The target is a phage tail protein, with this sequence: MTPYLTRQGDVVDLIAHRELGDARLCTAILDANPGLAAAGAVLPDGLLIMLPDAAPAPTRTTIRLWGRT

Our starting minibinder is: SNYNMDIPIRVFRDDNGKIVAYVFMAENVLPDEVKEIVEAAIAEAAALLGGEVDEIIYLGPNDPKPPLPKGVWFFILIEIDGDDVDVTITRYDN

Structure prediction before any mutation:
């Protein structure tokens, strides 16, 4: 397991997406941190959580809808 | 546009057949210009589900976490860094 310090605007989906490569792994983050389920949908800054070592599950291709640079 | 924000969104079809979007940012924080981007991105994901969005729910720090959807759903990430806007959609199948 790896420690992670939350940043302003963090959501377990986003953490799983960026750090674990699969937003579905948000459930694994909640399982590793029992008190986290009681936190709100948007997490506070500065919360220490433990990230599981799970490998990313296979996903479909991510599509860029639009971007500028 | 001079905003810096990352907006995660889930789009899925619920048990009643409605297409629902959860936006993980409080509505009152979002400028009107950004809400237009949010709505456009949701519409694209809804089209991939074969329909139009029925409900958009904005979630803030005091709202409970919704359960992960079952079946096919889309994770949208909107990343705004000043003038740079990136929108990506990832398909998941639980």

The structures and the direction of each binding change are computational predictions, and none is confirmed by measurement.

We begin with K65L, in a binder loop, and the interaction with the target is predicted to benefit. The lysine lies against target V12, L30 and G40 and hydrogen-bonds to the nearby backbone. Leucine keeps V12 and L30, adds A37 and A41, and trades those bonds for a backbone bond to A37. This largely nonpolar patch probably prefers an uncharged occupant. The mutant becomes the template, the best design so far, on which we build.

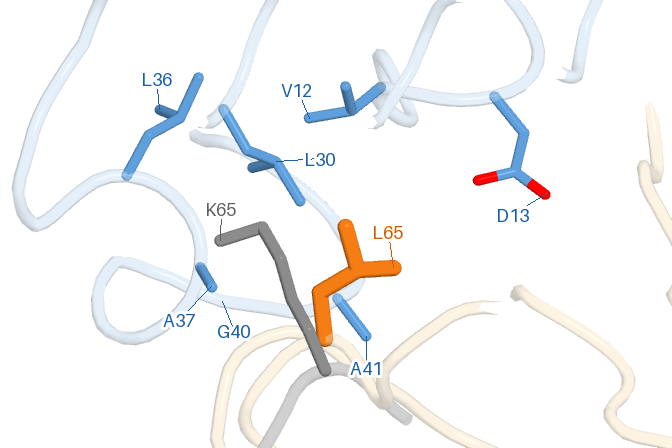
K65L beside target V12, L30, A37 and A41, with the old side chain gray, the new one orange and target residues blue. The close-ups each come from a single predicted structure, whose polar contacts are dashed; the text goes by what most predictions agree on, which may be fewer bonds.

Next is W73Q, on the binder's fourth strand. Owing to this replacement, the modelled complex weakens. Tryptophan rests against target R24, whereas glutamine finds no lasting partner, so an aromatic ring may suit this spot better. We keep the tryptophan.

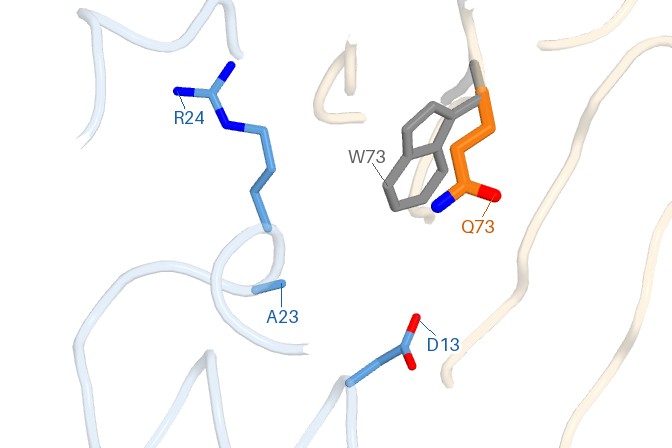
W73Q with target D13, A23 and R24.

Now take V85M, on the fifth strand. In silico, its affinity is on par with the template's. Valine only grazes target W66 and G67, and methionine only grazes G67. The template stays.

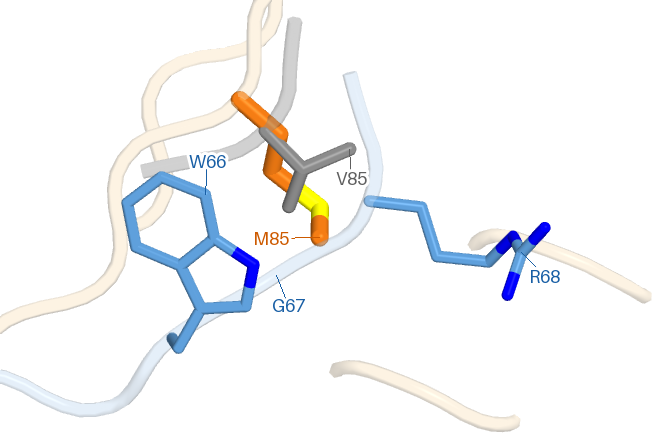
V85M near target W66, G67 and R68.

With the double mutant L65Y+W73Y, the predicted interaction benefits. Binder Y65 retains the leucine's contacts and also reaches target D13 with a hydrogen bond, while binder Y73 lies against target R24 as the tryptophan did. A ring with a polar tip seems well matched to a greasy patch edged by an aspartate, but the replacements arrive together, so we cannot divide the credit. Both enter the template.

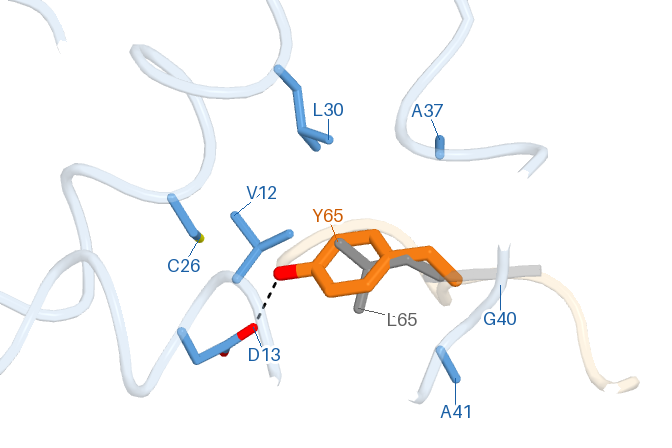
L65Y among target V12, D13, L30, A37 and A41.

After T90S, on the fifth strand, the modelled complex holds as before. Serine also has a hydroxyl and keeps the hydrogen bond to target T62, which suggests the methyl group is dispensable. Binder Y73 slips off target R24 at no evident cost. We stay with threonine.

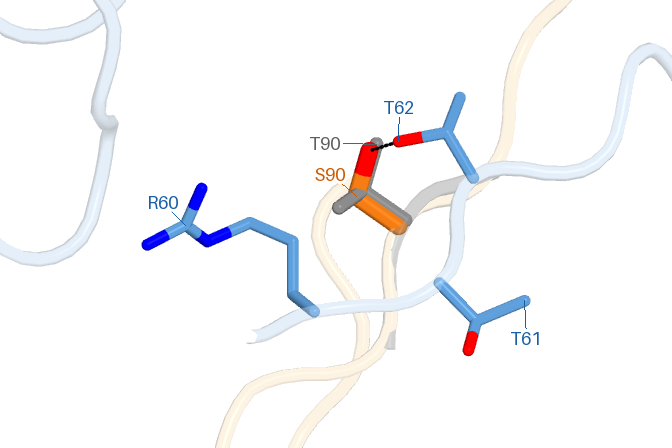
T90S alongside target R60, T61 and T62.

Let's turn to F24Y, in a binder loop. Its computed affinity declines relative to the template. Either ring touches target V11 and A41, and no contact is lost, so the contacts don't explain the decline. Phenylalanine stays.

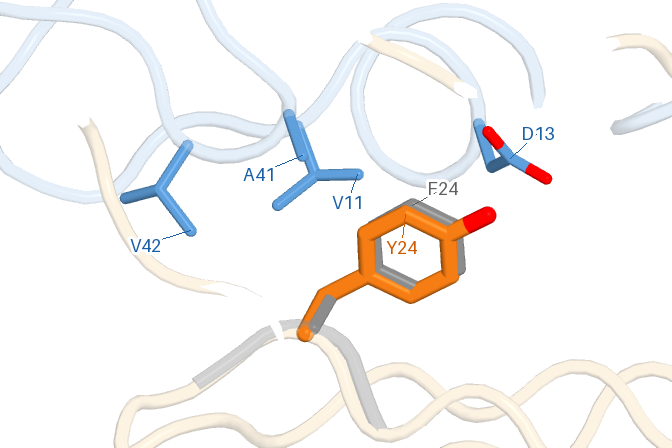
F24Y with target V11, D13, A41 and V42.

Back on the fifth strand, V85L leaves the predicted interaction unaffected. Leucine settles against target W66, which valine merely brushes, but the added contact brings no clear return and we don't adopt it.

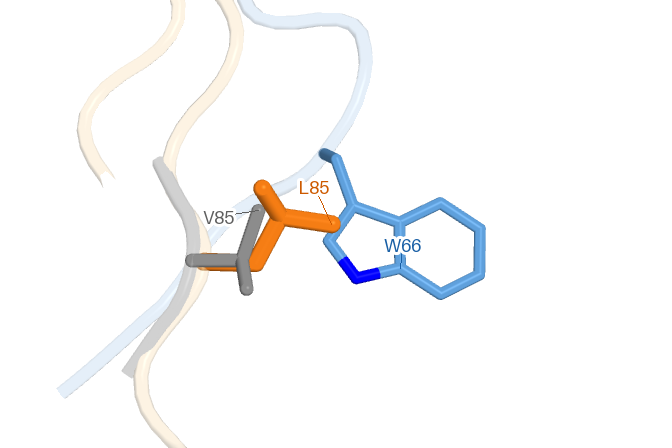
V85L next to target W66.

Two residues along, with V87I, the complex is expected to hold about as well as before. Both side chains lie against target L65 and W66, and the backbone hydrogen bonds to those residues persist. Either branched, strand-friendly residue appears to serve, and the template keeps valine.

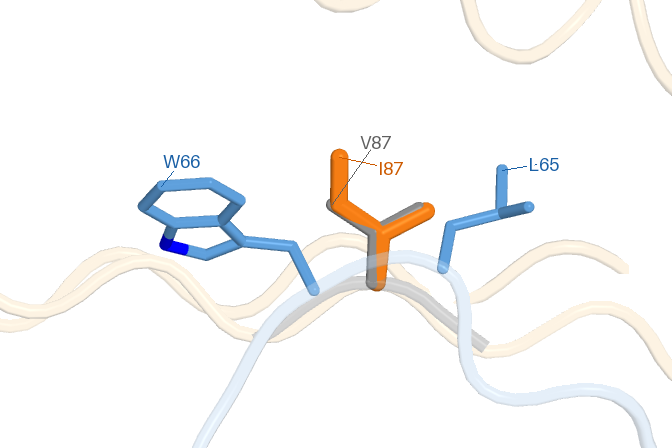
V87I with target L65 and W66.

What about F24W? In silico, its affinity is level with the template's. Tryptophan keeps target V11 and A41, reaches D13 and hydrogen-bonds to the A41 backbone, while binder Y65 loses touch with target V12. Gains and losses may cancel, and the template is unchanged.

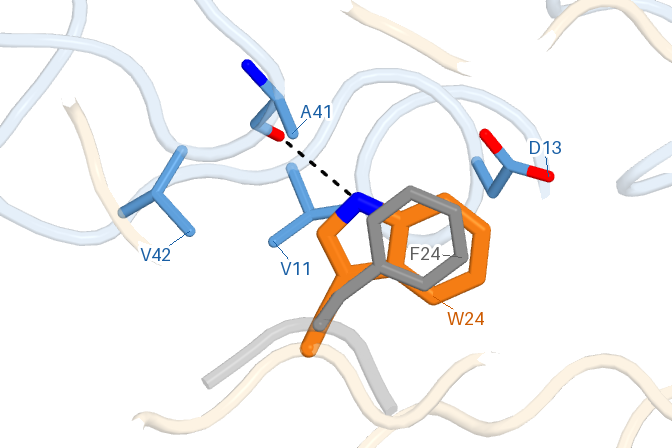
F24W near target V11, D13, A41 and V42.

With L68T, in a binder loop, the predicted interaction suffers. Leucine sits against target C26 and T27, which the shorter, more polar threonine hardly reaches. The likely lesson is that this stretch of target helix needs a side chain long enough to cover it. We keep leucine.

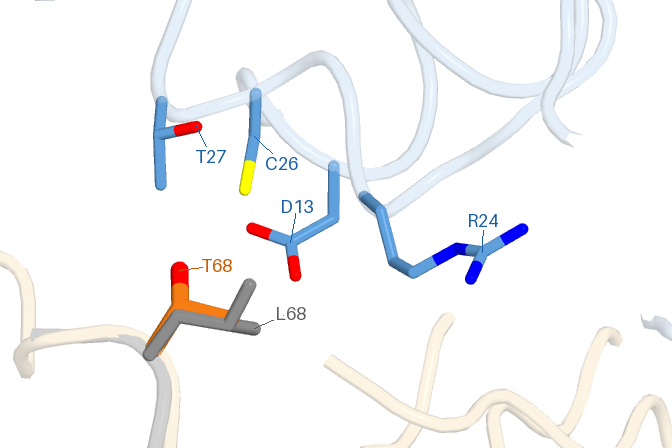
L68T facing target R24, C26 and T27.

Following D63Q, another loop replacement, the modelled complex stays much as it was. Both residues meet target A41 through a hydrogen bond between backbones, which plausibly makes the side chain a minor matter. Aspartate remains.

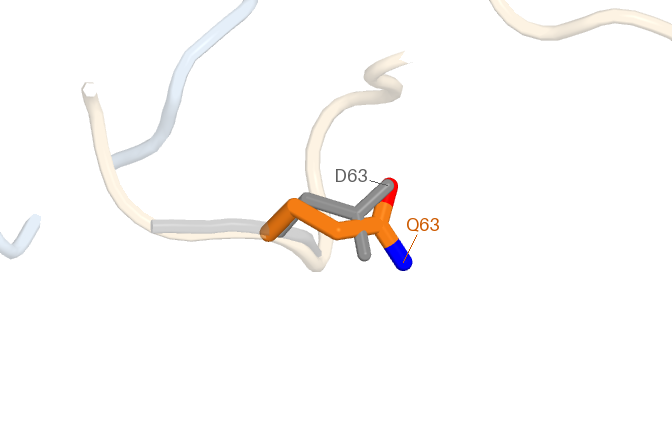
D63Q, with no target residue close enough to be drawn.

Now for Y92R, on the fifth strand. Its computed affinity falls far below the template's. Tyrosine lies against target A23, R24 and R60 and hydrogen-bonds to the A23 backbone. Arginine exchanges all of that for a salt bridge to target D22, and binder Y73 loses target R24 as well. Apparently the salt bridge cannot repay the lost packing, and a positive charge may sit poorly near the target's arginines. Tyrosine stays.

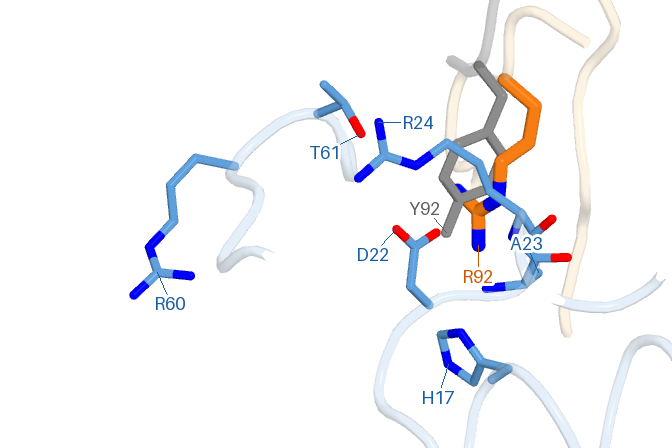
Y92R among target D22, A23, R24 and R60.

On the fourth strand we try F75W, and the interaction is predicted to benefit. Phenylalanine touches target L14, H17 and A23. Tryptophan gives up L14, keeps the others, and both contacts and hydrogen-bonds to D13. Its ring NH is a donor that phenylalanine lacks, which may explain the gain, although contacts also shift elsewhere, including a new hydrogen bond from binder Y92 to target D22. This mutant becomes the template.

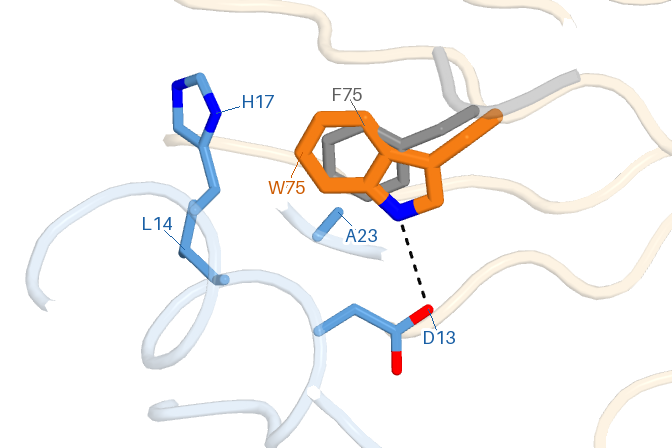
F75W with target D13, L14, H17 and A23.

Next comes Y65E+W75F. Owing to this pair, the modelled complex weakens. Glutamate loses the tyrosine's contacts with target V12 and A41, and puts a negative charge beside target D13 where there was a hydrogen bond. Phenylalanine undoes the previous step and removes another bond to D13. Charge repulsion is plausible, but the reversal alone could account for a decline. Neither replacement is kept.

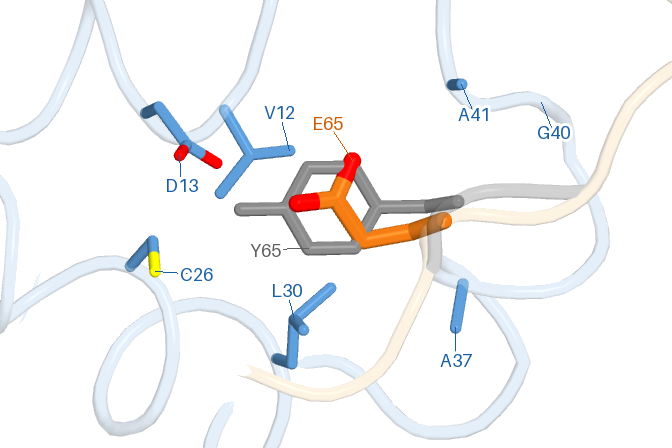
Y65E beside target V12, D13, L30 and A37.

Consider Y65F. In silico, its affinity roughly matches the template's. Phenylalanine cannot hydrogen-bond to target D13 through its side chain, but it covers the same patch, adds target C26 and keeps the backbone bond to A37. I infer that the ring matters more than the hydroxyl. The template retains tyrosine.

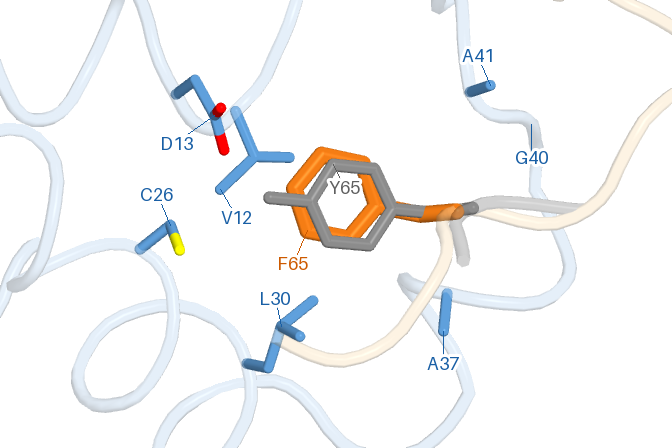
Y65F among target V12, D13, C26, L30 and A37.

P8Y+D86M changes the first and fifth strands together, and the predicted interaction suffers badly. Where proline touches only target V11, binder Y8 also hydrogen-bonds to target D13, and binder W75 loses its hold on that aspartate. Meanwhile, methionine replaces the salt bridge to target R64 with simple packing against R64 and W66. Competition for D13, the missing charge pair or both could be responsible. We discard the mutant.

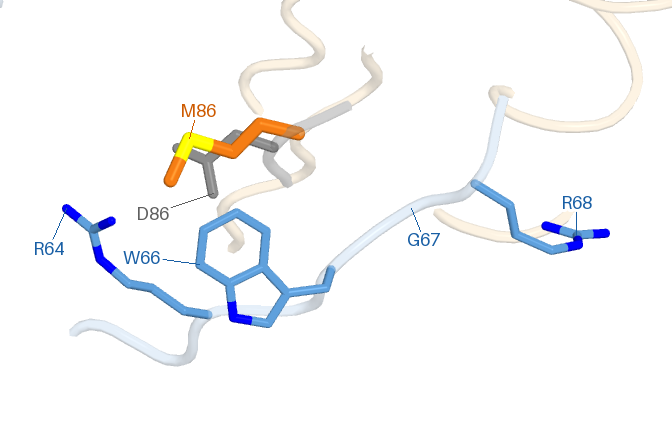
D86M near target R64 and W66.

With R10H, on the first strand, the complex is expected to hold as before. Arginine's salt bridge to target D13 becomes a hydrogen bond from histidine, so a polar partner may be enough here. Arginine stays in the template.

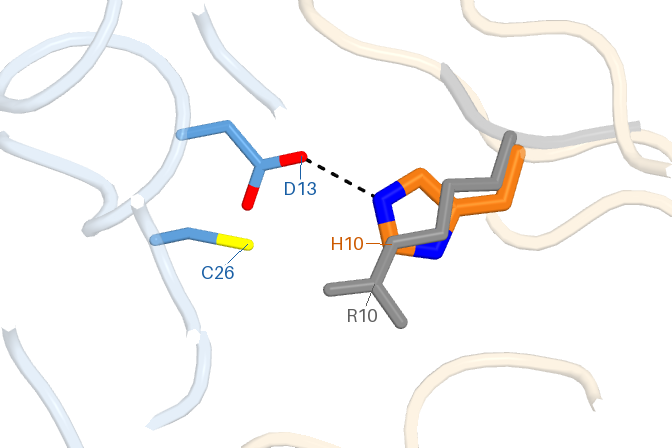
R10H with target D13 and C26.

Then there is I89V, on the fifth strand, whose computed affinity is on par with the template's. The smaller side chain still reaches target L65, and the backbone bond to target I63 survives. We keep isoleucine.

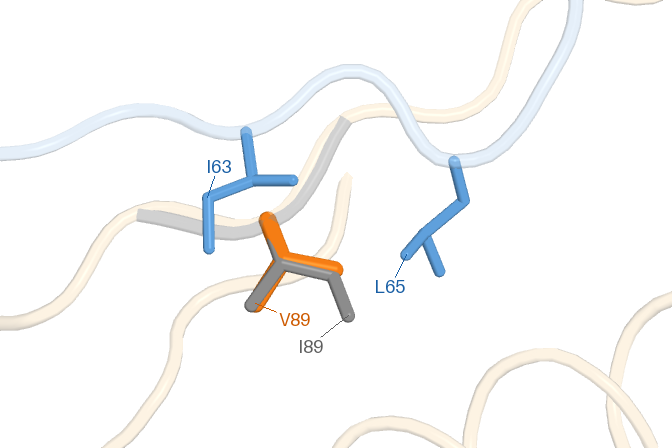
I89V alongside target I63 and L65.

The best design overall therefore carries K65Y+W73Y+F75W. It is predicted to bind far better than the starting design, and its interface is modelled with confidence.

Here is its sequence: SNYNMDIPIRVFRDDNGKIVAYVFMAENVLPDEVKEIVEAAIAEAAALLGGEVDEIIYLGPNDPYPPLPKGVYFWILIEIDGDDVDVTITRYDN

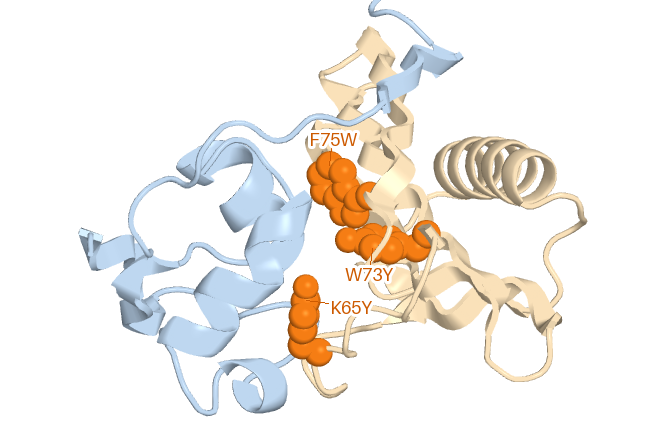
The whole final complex, with the target pale blue, the binder pale orange and the side chains of K65Y+W73Y+F75W as orange spheres.

So what does this target want from a binder? The predictions favor a large, uncharged side chain at binder position 65, covering target V12, L30, A37 and A41, with tyrosine and phenylalanine about equal. At binder position 75 they favor tryptophan, which meets target H17 and A23 while hydrogen-bonding to D13. They also favor keeping the binder's leucine at 68, tyrosine at 92, an aromatic ring at 73, phenylalanine or tryptophan at 24, and a polar partner for target D13 at 10.

The binder's fifth strand pairs with the target's C-terminal strand through backbone bonds from positions 87, 89 and 91. Conservative replacements at binder 85, 87, 89 and 90 are tolerated, but bring no predicted gain.

As for what to avoid in the binder, the predictions count strongly against arginine at 92 and the combination P8Y+D86M, and also against glutamine at 73, threonine at 68, tyrosine at 24 and the pair Y65E+W75F. In these models, a new salt bridge or hydrogen bond is no guarantee of improvement, so always ask what it displaces.